Designing a minibinder against a polyketide cyclase

How does a small protein grip a surface where greasy leucine and methionine side chains lie beside positively charged arginines? That is the problem posed by this site on a polyketide cyclase from Streptosporangiaceae. All structures and binding outcomes here are computed predictions, not laboratory measurements.

Target sequence: MRTSTTIAAPASTIWAALLDIERWPDWTGTVTAAAWLDAGPTRTGRRARLTQPRLGTAEWEITEHDPERSFSWARRSAGVVTVGGHVLSPSPGGGTTLTLSIDHSGPLAGMVRLLTDRLTRRYIDTEARGLKAHCER

Starting binder sequence: MSEELEEFMKYLSSGGVLKNWKKDPAAREEIRKLYRKLVKDVYDDGLSDEEIEEQVAAFFRFLDSLS

This is the structural model for those sequences.
């Protein structure tokens, strides 16, 4: 599952907003609290705690990181791994294209998709619009 | 919803539930009750009873596909 939007801002501006996860509640209502659990720079294995309406509190671990271009993080549950992807790419007409993704894998992934896909689509669409509005101010 | 969903996923992944649910009427009924509650919680009572039962039926088709 994915959504994309074009943001009239440099990749560096959008990237700084993405990594400042404690401020995510300021631009999206889909996150009520977020904090890094490990000190230091973003790198594979750095953990975050996020609290989201209806989804509760979960720990996410960075699984992929390419500065100012992309990062992914994973939530691990019984029978499911969920990966949240964040990609910045140049827009042909100027600005930066943000792509957000959520992917489930494992024996219970089909159940999680069946149960939660309407909520998850609403969440990533809201997050993309919120980040766009935040960065274009 | 998150705690209930996590508990349900742990239950499904434990004690051979995914292997044996077809031949265990008590497990099937418990699964149905738990999943129906999750559907109601996720959609914040925004679904009709018919839509909820369609979600429950789709879930049992998913479970059947795992075998």
């Amino acid at each position: 599952m994915r959504t994309s939007t074009t943001i009239a801002a440099p990749a560096s501006t959008i990237w700084a907003a993405l990594l400042d996860i404690e401020r995510w509640p300021d631009w999206t209502g889909t996150v009520t609290a977020a904090a890094w659990l490990d000190a230091g720079p973003t790198r594979t294995g750095r953990r975050a705690r996020l609290t989201q309406p209806r989804l509760g509190t979960a720990e996410w671990e960075i699984t992929e990181h390419d500065p100012e271009r992309s990062f992914s993080w994973a939530r691990r549950s019984a029978g499911v791994v969920t990966v949240g992807g964040h990609v910045l790419s140049p827009s042909p007409g100027g600005g930066t294209t943000l792509t957000l993704s959520i992917d489930h894998s494992g024996p219970l992934a089909g159940m999680v998709r069946l149960l939660t896909d309407r909520l998850t689509r609403r969440y990533i669409d809201t997050e993309a619009r919120g980040l766009k509005a935040h960065c274009e101010r | 919803m998150s705690e209930e969903l996590e508990e349900f996923m742990k239950y499904l992944s434990s004690g051979g539930v995914l292997k044996n649910w077809k031949k265990d009427p008590a497990a099937r009924e418990e699964i149905r009750k738990l999943y129906r509650k999750l559907v109601k919680d996720v959609y914040d009572d925004g679904l009709s009873d018919e839509e909820i039962e369609e979600q429950v039926a789709a879930f049992f088709r998913f479970l059947d596909s795992l075998s």

The binder has 67 residues and four helices. Each mutant is made from, and compared with, the best design so far, initially the starting binder.

Do L38Y and Q55R together make this a better binder?

Prediction: No, a far worse one. Binder L38, in helix 3, rests against target L115, while binder Q55, in helix 4, only grazes target L114. The mutant cannot be placed reliably on the target. Tyrosine may be too bulky, or arginine may be repelled by target R118, but their effects cannot be separated. Neither is kept.

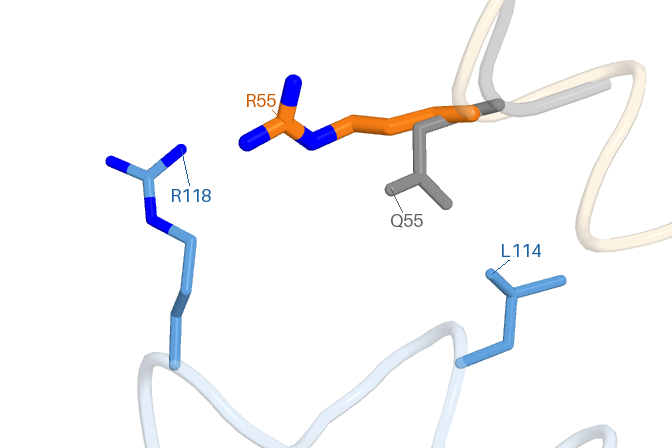
Q55R overlaid on the earlier pose near target L114 and R118, with the old side chain gray, the new one orange and target residues blue. Each close-up shows one of several predicted models, with close polar atoms joined by dashes; some don't hold up in repeat predictions, and the text doesn't count them.

How do M9D and D41E look for binding?

Prediction: Poor; binding deteriorates sharply, and both are dropped. Binder M9, in helix 1, nestles among target S77, A78, V80, L108, M111 and V112, whereas binder D41, in helix 3, has no lasting contact. No dependable bound arrangement emerges. Burying a charge in that mostly nonpolar patch is the likelier cause, though it is not tested alone.

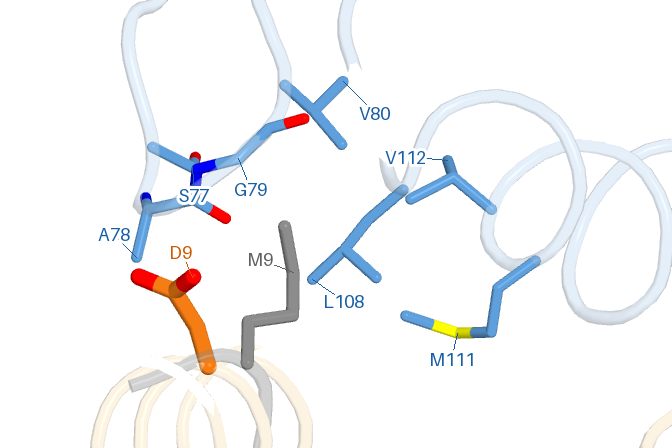
M9D overlaid on the earlier pose among target V80, L108, M111 and V112.

Do K10R and F59W reduce how well the binder holds the target?

Prediction: Yes, the hold is greatly reduced, so neither stays. In helix 1, binder R10 leans on target A78, which lysine only brushed. In helix 4, binder W59 keeps phenylalanine's contact with target M111 and adds L114. However, binder M1 and S2 lose their contacts with target L55, including a hydrogen bond. The larger side chains may shift how the binder sits.

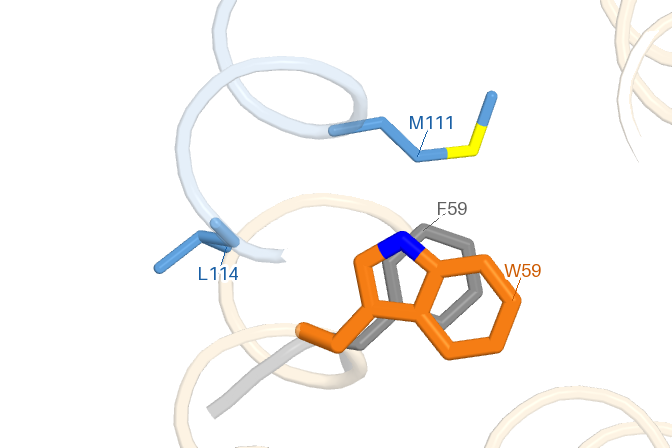
F59W beside target M111 and L114.

Would M9L help or hurt the interaction?

Prediction: Help, and M9L is carried forward. Leucine keeps methionine's contacts with target V80, L108, M111 and V112 while giving up S77 and A78, and binder Q55 settles against target L114. A branched, less flexible nonpolar side chain may fill this patch with less loss of freedom on binding.

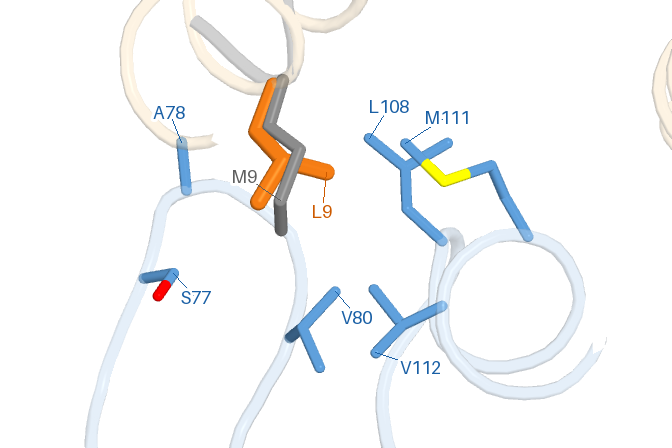
M9L among target S77, A78, V80, L108, M111 and V112.

Is this binder improved by Q55K?

Prediction: It appears not; binding worsens greatly, and glutamine stays. In the best design so far, binder Q55 lies against target L114 and hydrogen bonds to its backbone. With lysine, the binder's placement becomes uncertain. Losing that bond and bringing a positive charge near target R118 could both contribute.

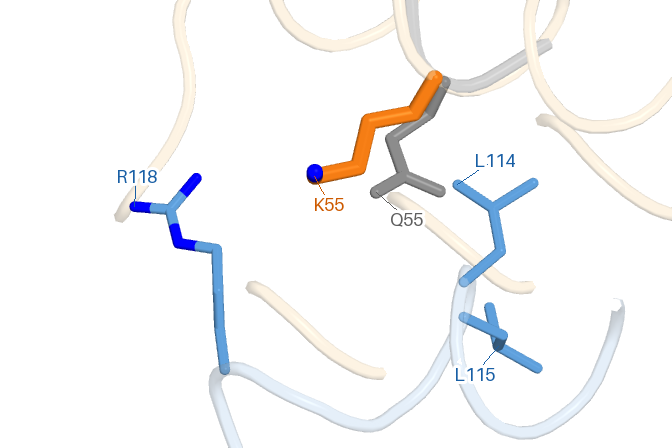
Q55K overlaid on the earlier pose near target L114, L115 and R118.

Would one anticipate weaker binding from the mutant with S2N and Y43D?

Prediction: No, better binding, and both loop replacements are carried forward. Binder S2 touches target G56 and hydrogen bonds to target R75 and the L55 backbone; N2 has just a backbone-to-backbone bond with that leucine. Binder Y43 contacts target L115 and R118, whereas D43 bonds through its own backbone to target R54.

Next door, binder D44 gains contact with target L119 and a salt bridge with R122, while binder Q55 and A58 ease away from target L114. A more acidic loop plausibly suits these arginines, although neither replacement can take sole credit.

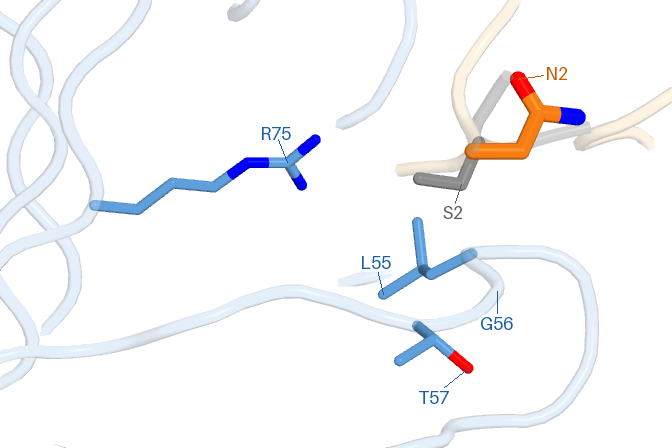
S2N near target L55, G56, T57 and R75.

Does L18I make this a better binder?

Prediction: No, it is about the same, and leucine stays. Either side chain at this helix 2 position only skims target L108, which probably explains why rearranging its branch matters little.

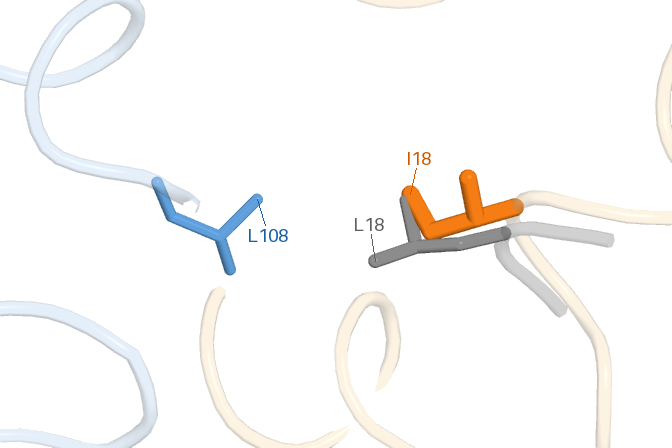
L18I near target L108.

How does Y35F look for binding?

Prediction: Poor; binding falls off steeply, so tyrosine is retained. In helix 3, both rings lie against target M111 and L115. Elsewhere, binder F62 loses target L114, while binder L5 gains target L115. These small shifts do not explain so large a drop. The hydroxyl seems to matter, though no target partner for it is evident.

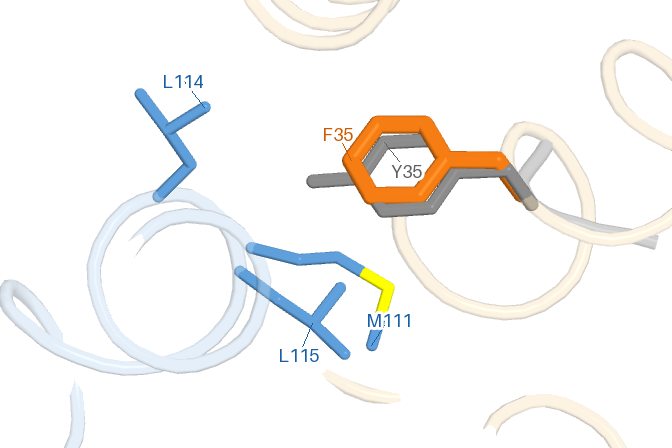
Y35F beside target M111, L114 and L115.

Does Q55K loosen the binder's hold now that N2 and D43 are present?

Prediction: Yes, the hold is reduced, and lysine is not adopted. Binder Q55 now only brushes target L114 and R118, and K55 brushes just L114. Binder D45 gains a salt bridge with target R118, to no net benefit. With no hydrogen bond to lose here, charge repulsion is a reasonable inference, and it fits every basic replacement at this position.

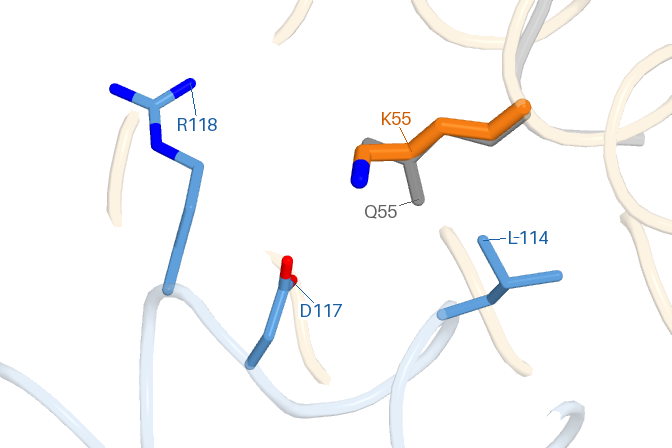
Q55K near target L114, D117 and R118.

Would N2D help or hurt the interaction?

Prediction: Neither, really, and asparagine remains. This loop residue trades its backbone bond with target L55 for contact with target G56 and T57, including a hydrogen bond to the T57 backbone. Binder D45 also pairs with target R118. The two arrangements seem roughly equivalent.

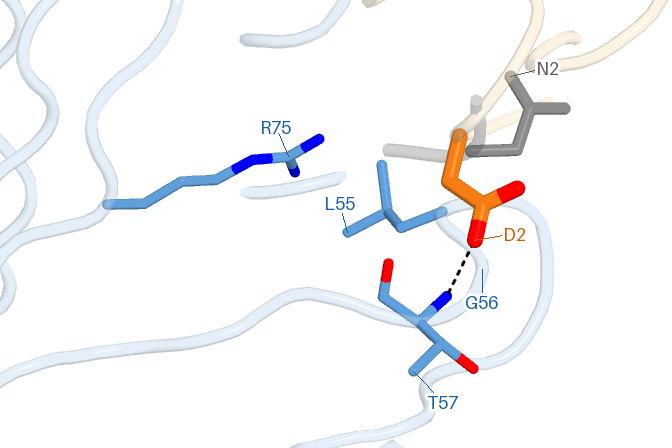
N2D near target L55, G56, T57 and R75.

Is this binder improved by L38S?

Prediction: It appears not; binding becomes far worse, and leucine stays. Binder L38 presses on target L115 from helix 3, and with serine no trustworthy complex emerges. A small polar side chain probably leaves that greasy surface poorly covered and may also unsettle the helix. Alongside the paired mutant containing L38Y, this suggests a need for a medium-sized nonpolar residue.

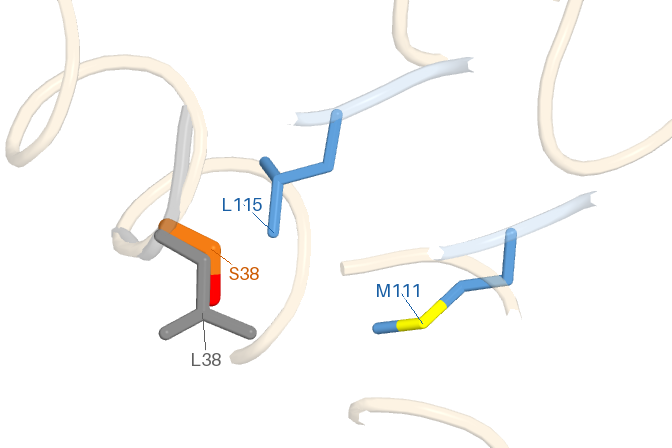
L38S overlaid on the earlier pose near target M111 and L115.

Would one expect the mutant with G46E and A58G to bind less well than the best design so far?

Prediction: Yes, weaker binding is expected, and neither is kept. Binder position 46, in a loop, has no stable target contact either way, and position 58, in helix 4, grazes target L114 before and after. The contacts offer no explanation. Glycine may destabilize the helix, or the loop may miss its own glycine's flexibility.

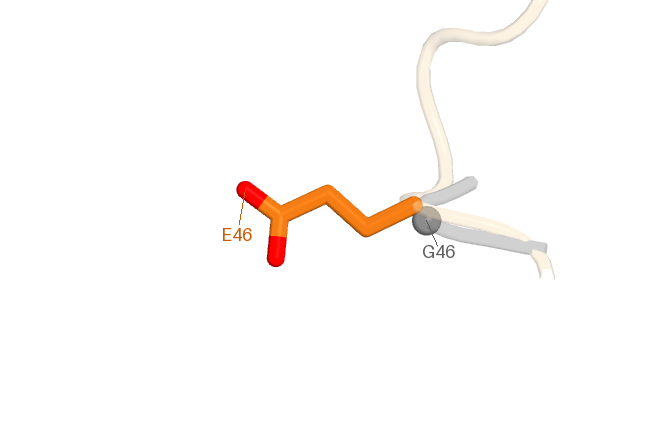
G46E, with no target residue close enough to be drawn.

Do D41I and A58G make this a better binder?

Prediction: No, a worse one, and both are discarded. In helix 3, binder I41 bonds through its backbone to target R54, which aspartate scarcely reached. Binder D45 pairs with target R118, and G58 still only skims target L114. Since both mutants containing A58G do worse, suspicion falls on glycine, although it is never isolated.

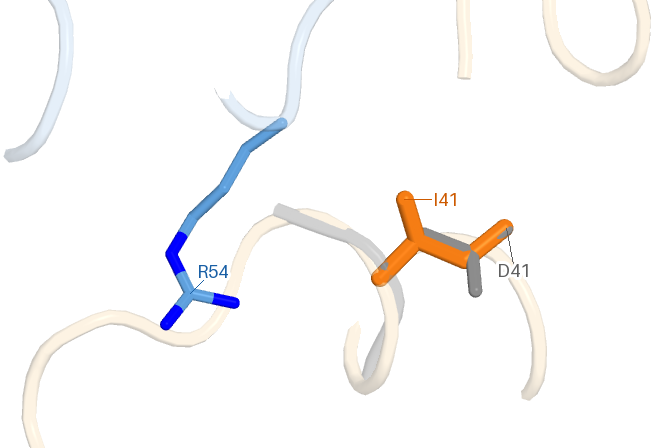
D41I near target R54.

How does D44W look for binding?

Prediction: Poor; binding deteriorates, so aspartate stays. From its loop, binder D44 touches target R54 and L119 and forms salt bridges with R54 and R122. Tryptophan lies against all of these but cannot pair with their charges. Bulk is apparently no substitute for a carboxylate between arginines.

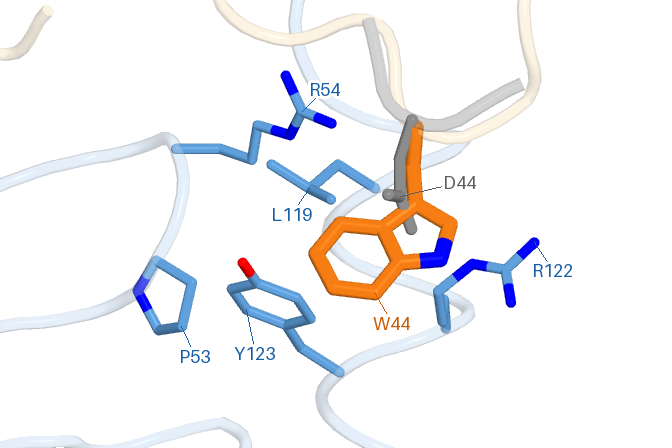
D44W among target P53, R54, L119, R122 and Y123.

Does D41Y weaken the binder's hold on the target?

Prediction: No, the hold is essentially unaffected, and the replacement is not taken up. Like aspartate, tyrosine hardly reaches target R54, so this helix 3 position seems tolerant. Binder D45 again gains a salt bridge with target R118 without an overall improvement.

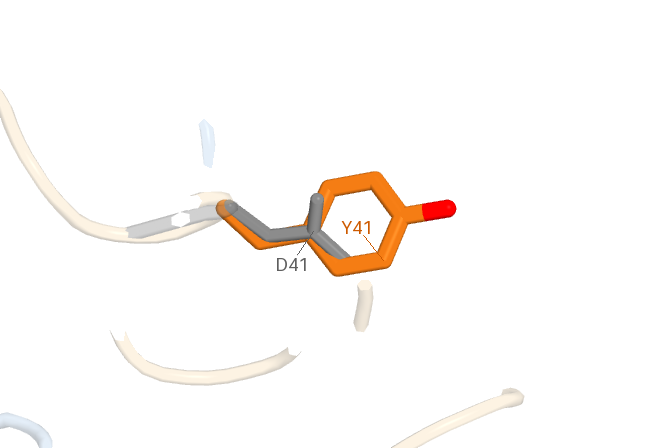
D41Y, with no target residue near enough to be drawn.

Would D43L help or hurt the interaction?

Prediction: Hurt, so aspartate is retained. The backbone bond from binder D43 to target R54 gives way to glancing contacts with target R54 and L115. Binder D44 loses target L119, binder D45 loses its salt bridge with target R122, and binder M1 leaves target L55. Aspartate may arrange this loop against the arginines better than leucine or the original tyrosine does.

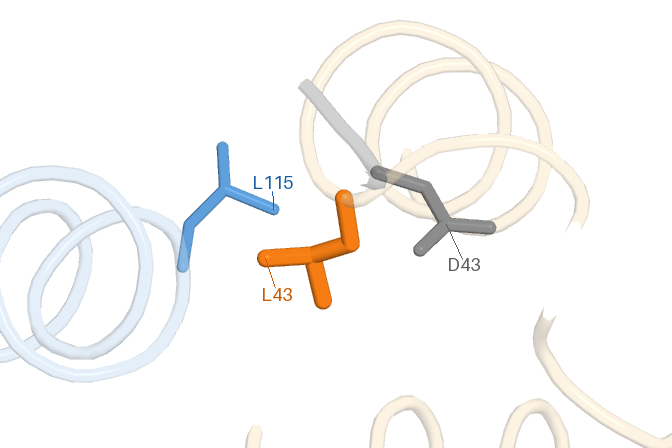
D43L near target L115.

The best design overall carries S2N, M9L and Y43D. It is predicted to bind far better than the starting binder, with a confidently modelled interface.

Final sequence: MNEELEEFLKYLSSGGVLKNWKKDPAAREEIRKLYRKLVKDVDDDGLSDEEIEEQVAAFFRFLDSLS

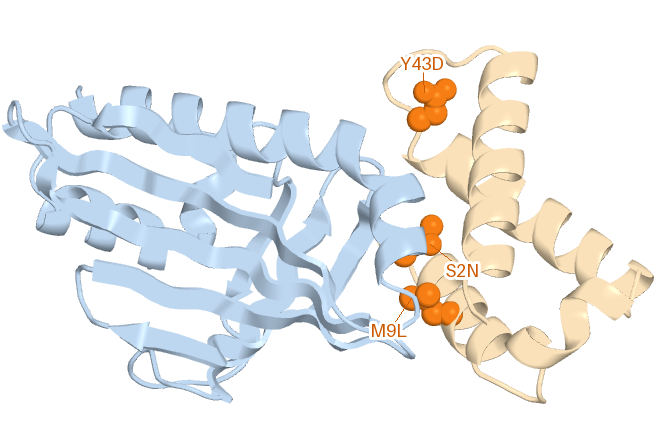
The whole final complex, with the target pale blue, the binder pale orange and the side chains changed by S2N, M9L and Y43D as orange spheres.

What does this target want from a binder? The predictions favor close nonpolar cover over target V80, L108, M111 and L115. That means leucine at binder positions 9 and 38 and tyrosine, hydroxyl included, at 35, with binder F59 and F62 also lying on the patch. They also favor aspartates at binder positions 43 and 44, in an acidic loop with D45 that faces target R54 and R122. Binder position 2 accepts asparagine or aspartate, and positions 18 and 41 allow some variation.

The predictions argue against positive charge at binder position 55, a small polar residue at 38, and nonpolar replacements at 43 or 44. Less certainly, because the evidence comes from paired replacements, they also disfavor charge at 9, extra bulk at 38 or 59, and glycine at 58. An added contact or salt bridge does not by itself mean better predicted binding.